# Editing a minibinder against a fungal glutaredoxin domain

A tyrosine sits beside a proline, between two cysteines, on the surface of this target, a glutaredoxin domain-containing protein from the Leotiomyceta fungi. Here a 70-residue helical minibinder was edited against that site, each step building on the best design so far, the current lead. The structures and their effects on binding were all computed, and none was measured.

Target sequence: MGSSLSTPKNDPQVEAHIQRLVAENPVIAFTKVTCPYCASTKLILKQKRVQHVCIDVDITSGGSALHHTLKQMTGQRTVPCIFINGQRIGGNSELRALKKSGELDKMLESVPRTADHVG

Starting binder: DEDFFDDFGGIYALFRYFMPKFEEAVRNGGSFRYIIRLIRELIKDEEMLEIFIEAFKDILEKLYGIDPDQ

In the starting model, the binder's second helix covered the target's P36 and Y37, and its first helix reached Y37 and R96. Its fourth helix ran past the target's A39 and S40, then along K42 and K46 to a loop bearing V33.

## Step 1: E54->W

With E54->W, binding was likely to be comparable. In the binder's fourth helix, E54 had touched the target's A39 and formed a salt bridge with K46. Tryptophan gave up the bridge and lay against A39, K42 and L43, while binder E50 also reached L43. The added packing may have offset the lost charge pair, and the starting design remained the lead.

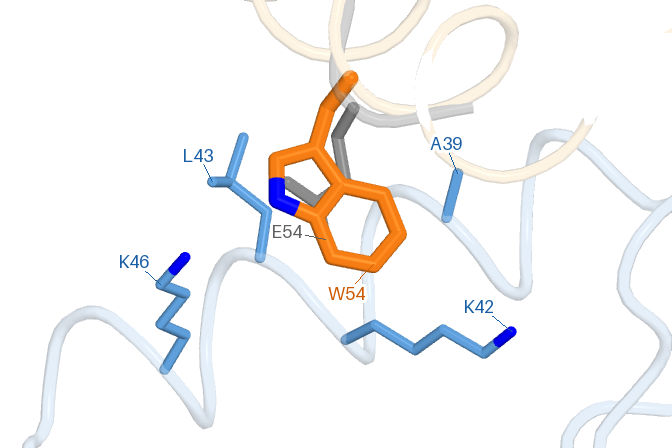
E54->W beside target A39, K42, L43 and K46, with the old side chain in gray, the new one in orange and target residues in blue. Each close-up shows one of several predicted models, with close polar atoms joined by dashes; some don't hold up in repeat predictions, and the text doesn't count them.

## Step 2: F4->H/K62->V

Set against the current lead, F4->H/K62->V was a far weaker predicted binder. Binder F4 had rested on the target's R96, while K62 had touched target V33 and I59 and paired with D56. The variant could not be placed reliably on the target, leaving it unclear whether losing the phenyl ring, the lysine or both was responsible.

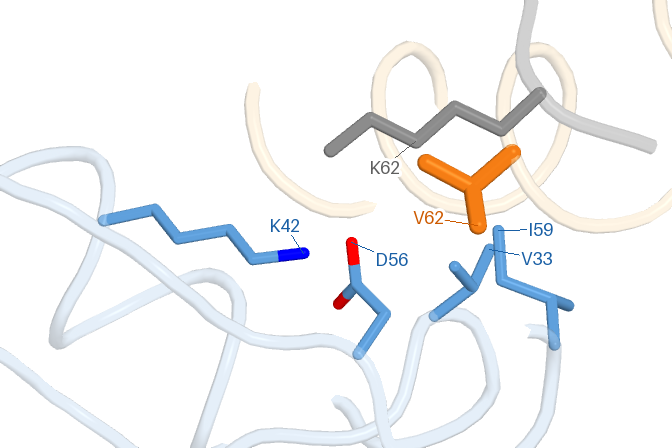
K62->V, overlaid on the earlier pose, with target V33, K42, D56 and I59.

## Step 3: D58->W/K62->Q

The computed call for D58->W/K62->Q was that binding fell sharply. Binder D58 and K62 had formed salt bridges with the target's K42 and D56, respectively. Neutral side chains can make neither bridge, and tryptophan adds considerable bulk. Either change could have mattered, but no dependable pose emerged to check.

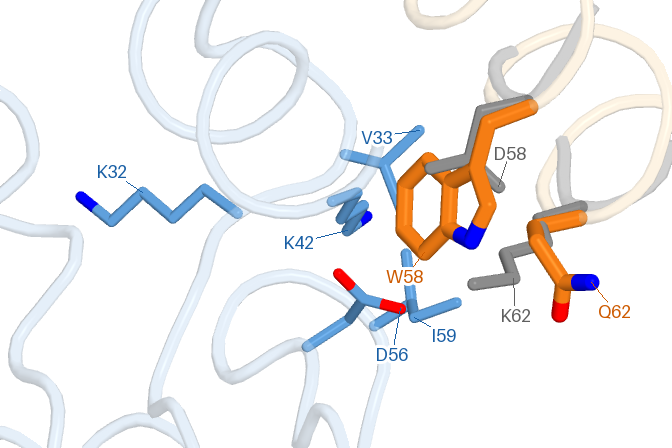
D58->W/K62->Q, overlaid on the earlier pose, with target K32, V33, K42, D56 and I59.

## Step 4: I11->A

Carrying I11->A, the binder was predicted to be weaker than the current lead. From the second helix, I11 had nestled against the target's P36 and Y37, whose rings offer a nonpolar surface. Alanine made no consistent contact, presumably because its methyl group could not reach them.

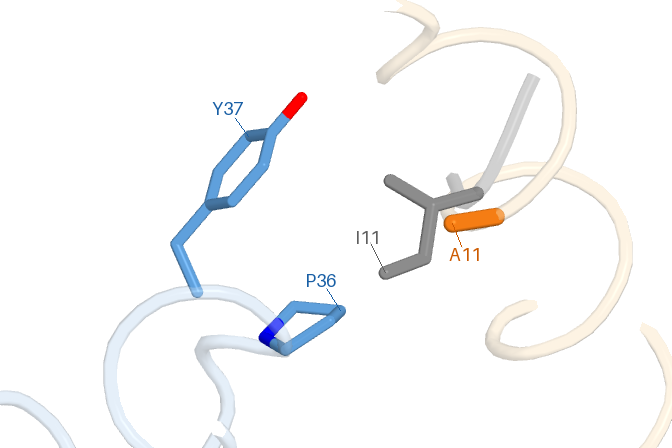
I11->A beside target P36 and Y37.

## Step 5: A55->E

The modelled effect of A55->E on binding was severely detrimental. Binder A55, in the fourth helix, had only grazed the target's A39. A longer, charged side chain may not fit where two helices approach so closely, although the variant gave no trustworthy pose to confirm this.

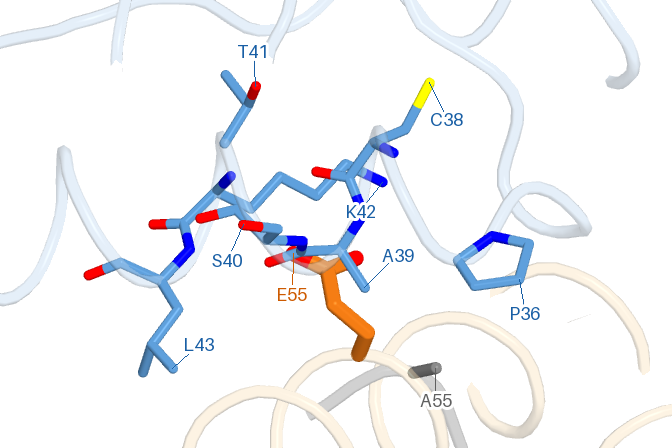
A55->E, overlaid on the earlier pose, with target P36 and C38 through L43.

## Step 6: Y12->V/K62->R

With Y12->V/K62->R, binding was expected to be much poorer. Arginine preserved the lysine's contacts with target V33 and I59 and its bridge to D56. Valine lost the tyrosine's hold on target P36 and Y37, and binder I11 slipped off Y37 too. That casts suspicion on the short valine, though neither edit was tried alone.

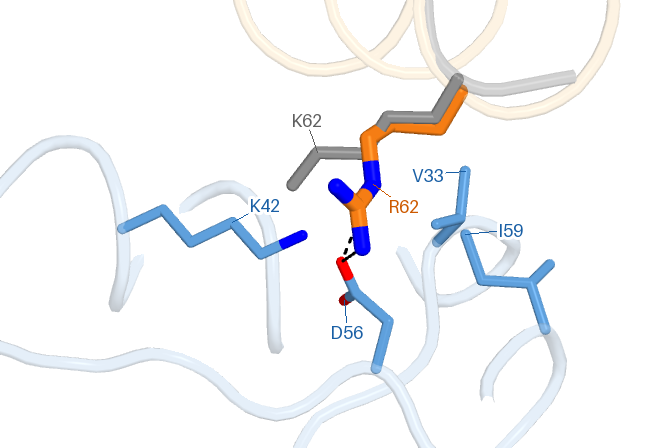
K62->R with target V33, K42, D56 and I59.

## Step 7: D3->S

The D3->S variant was a stronger predicted binder than the current lead, and it took over that role. Position 3 lies in a loop near the binder's N-terminus, where neither aspartate nor serine kept steady contact with the target. The contacts do not explain this gain.

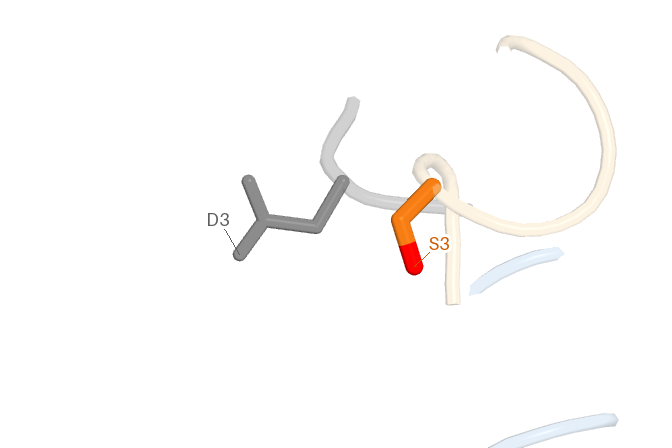
D3->S, with the old binder overlaid on the new pose and no target residue near enough to draw.

## Step 8: I11->V

For I11->V, the call was a steep drop in predicted binding. Valine still touched the target's P36 and Y37, but elsewhere binder F4 left target R96 and binder E54 left target A39. Removing one carbon may have changed how the whole binder sat. Size alone cannot be the explanation, since the smaller alanine had cost less on the earlier lead.

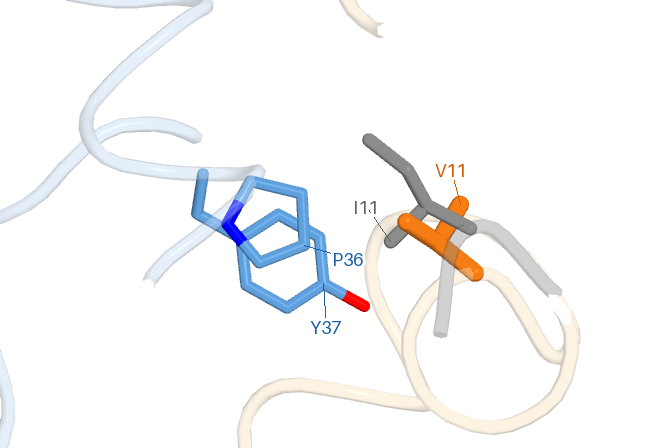
I11->V beside target P36 and Y37.

## Step 9: F15->R

Carrying F15->R, the binder was probably far weaker than the current lead. F15, in the second helix, had covered the target's T34 and P36. Arginine found no lasting contact, and binder I11 lost target Y37. A flexible, charged side chain seems a poor substitute for a flat ring on this uncharged patch.

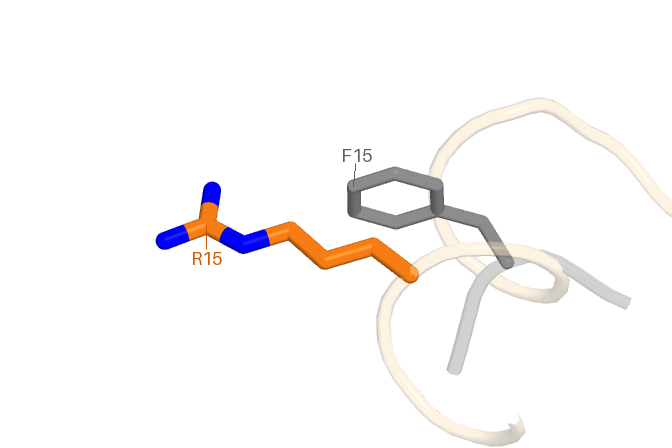
F15->R, with the old binder overlaid on the new pose and no target residue near enough to draw.

## Step 10: D58->E/L63->M

The predicted effect of D58->E/L63->M was unfavorable. Glutamate kept the bridge to target K42, packed against that lysine and added a bridge to K46, while staying near the like-charged D56. Methionine retained leucine's contact with target V33 and also reached T34. These added contacts leave the decline unexplained, and the pair was dropped.

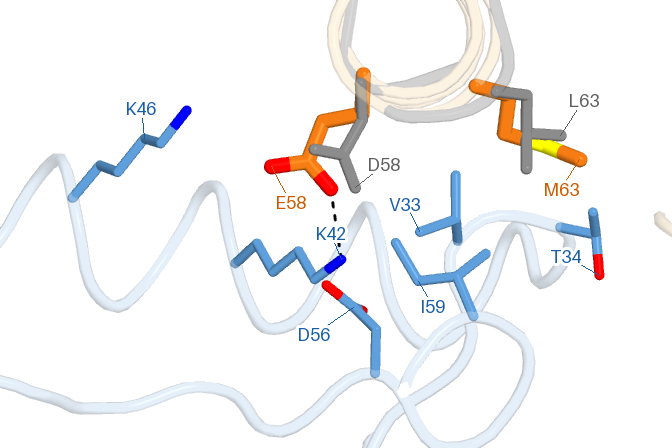
D58->E/L63->M with target V33, T34, K42, K46, D56 and I59.

## Step 11: I11->Y

If I11->Y was made, binding was likely to be much poorer. Tyrosine kept isoleucine's contact with target P36 but lost Y37. Binder Y12 came away from both, and binder F4 left target R96, although new contacts formed elsewhere. The large ring apparently shifted the interface. Together with alanine and valine, it suggested that this position favors isoleucine's particular shape.

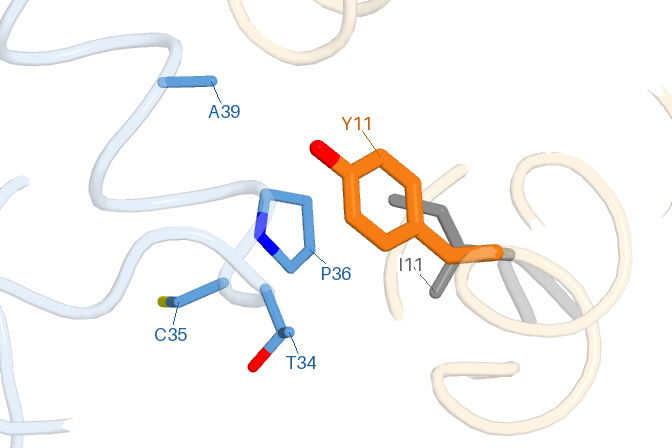
I11->Y, with the old binder overlaid on the new pose, near target T34, C35, P36 and A39.

## Step 12: Y12->M

Against the current lead, Y12->M was an equivalent binder in the predictions. Methionine lay on the target's P36 and Y37 as tyrosine had, suggesting that a long, flexible side chain can stand in for the ring. The lead did not change.

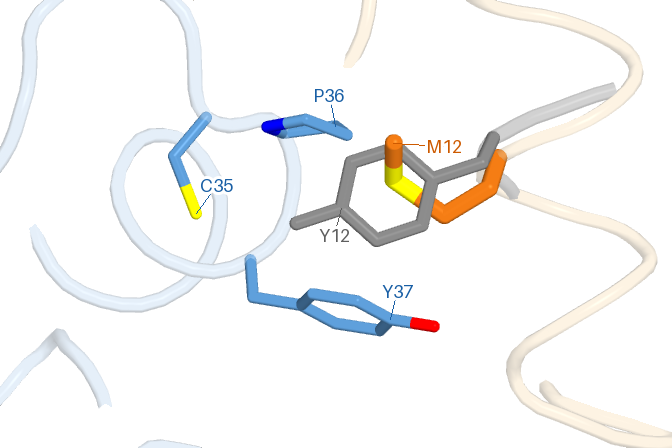
Y12->M with target C35, P36 and Y37.

## Step 13: Y12->M/E54->F

The computed call for Y12->M/E54->F was that binding went up, and both edits entered the lead. Methionine again covered target P36 and Y37. Phenylalanine exchanged glutamate's bridge to target K46 for packing on A39, K42 and L43, and binder E50 gained contact with L43.

Because methionine alone had been neutral, the gain probably came from F54, by itself or in combination with M12. A ring can sit well against leucine and the hydrocarbon stem of lysine. Tryptophan had touched the same residues in an earlier design without a gain, so ring size or the accompanying edits may matter.

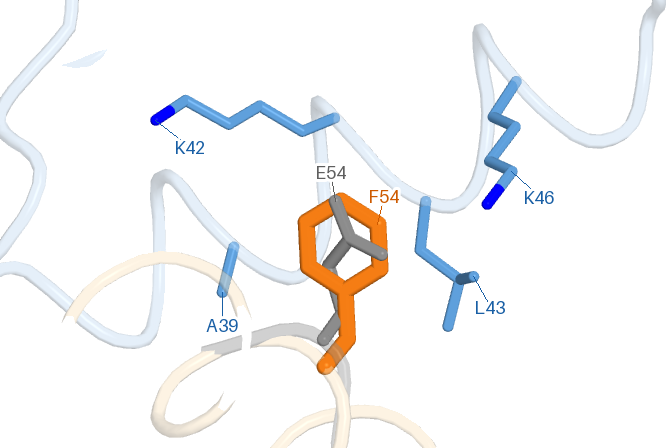
E54->F with target A39, K42, L43 and K46.

## Step 14: I51->V

Carrying I51->V, the binder was probably no different from the current lead, which stayed in place. Both side chains reached from the fourth helix to the target's A39 and S40, so isoleucine's extra carbon appeared dispensable here.

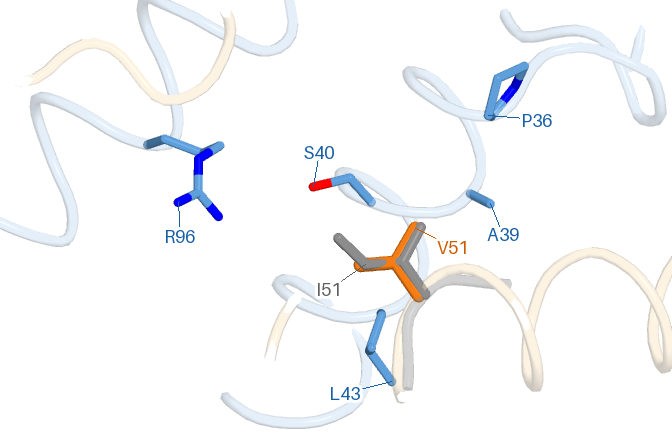
I51->V with target P36, A39, S40, L43 and R96.

## Step 15: F5->I/I51->T

The modelled effect of F5->I/I51->T was neutral, and the lead was unchanged. Binder F5 had touched target Y37 and R96. Isoleucine kept only R96, but binder F8 picked up Y37, perhaps compensating. Threonine, branched like valine, held on to target A39 and S40, while binder E50 lost its packing on L43.

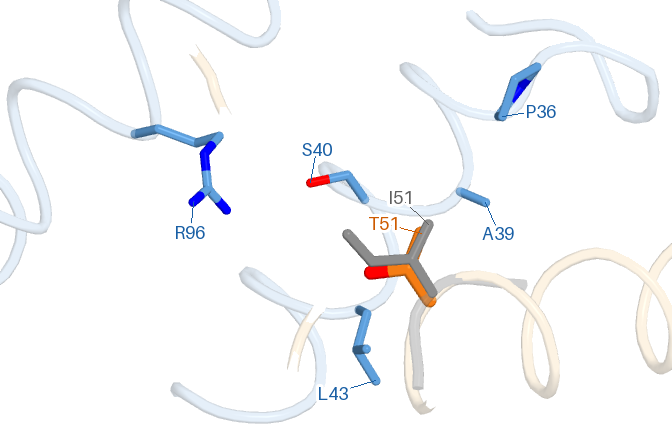
I51->T with target P36, A39, S40, L43 and R96.

## Step 16: F5->Y

With F5->Y, binding was expected to be comparable, so phenylalanine stayed. Tyrosine did not maintain its contacts with target Y37 and R96, or any steady alternative. This first-helix position therefore seemed to contribute little.

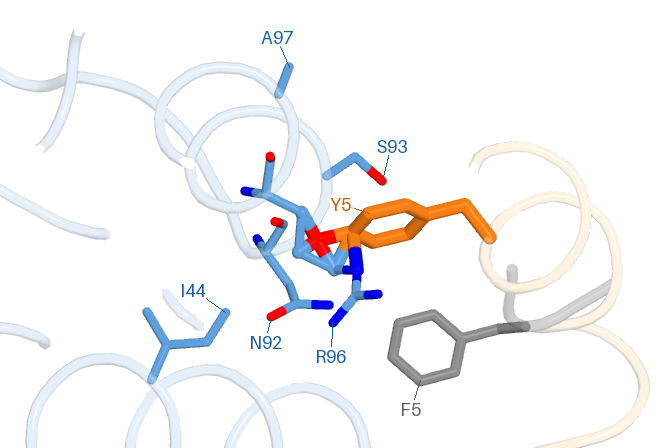
F5->Y, with the old binder overlaid on the new pose, near target I44, N92, S93, R96 and A97.

## Step 17: M12->E/E50->K

The M12->E/E50->K variant was predicted to bind about as well as the current lead and was not adopted. Glutamate at position 12 still touched target Y37 but lost P36. Binder E50 had packed on target L43 and hydrogen-bonded to Q47, whereas lysine merely brushed L43. Those contacts may be optional, though the two edits could have offset each other.

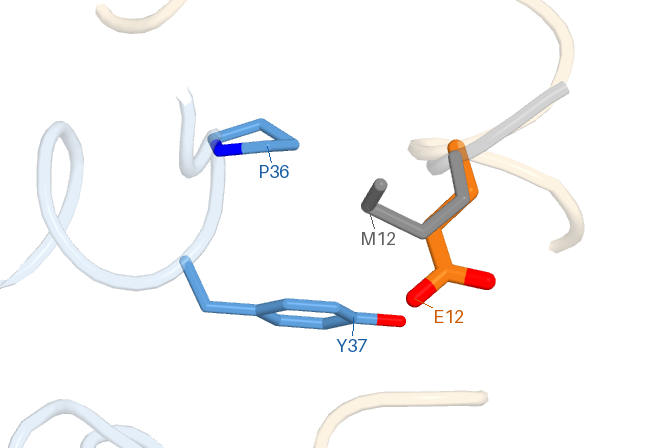
M12->E beside target P36 and Y37.

## The final design

The best design came from step 13 and carried D3->S/Y12->M/E54->F. It was predicted to bind far better than the start, with a confidently modelled interface.

Final binder: DESFFDDFGGIMALFRYFMPKFEEAVRNGGSFRYIIRLIRELIKDEEMLEIFIFAFKDILEKLYGIDPDQ

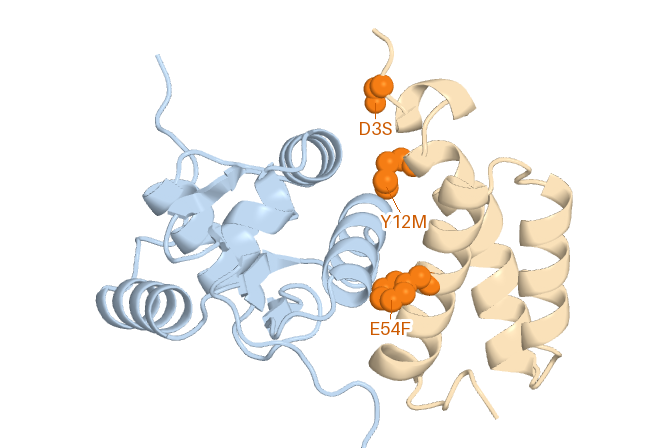
The final complex, with the target in pale blue, the binder in pale orange and side chains changed from the start as orange spheres.

## What this target wants

The predictions favor nonpolar cover over the target's T34, P36 and Y37, especially from isoleucine at binder position 11 and phenylalanine at 15. Position 12 accepted tyrosine, methionine and, in a paired edit, glutamate. All could reach target Y37, unlike the valine in a much poorer variant.

Along the binder's fourth helix, they favor a small residue at 55, a branched one at 51, and phenylalanine at 54, alongside M12, to cover target A39, K42 and L43. Binder D58 and K62 complement target K42 and D56, and L63 rests on V33. Every variant altering those three fared worse, though always with paired edits. Serine was preferred to aspartate at binder position 3 for no evident reason, while position 5 was forgiving.

The models argue against resizing binder I11, putting arginine at 15 or glutamate at 55, and assuming that extra contacts alone will improve a design.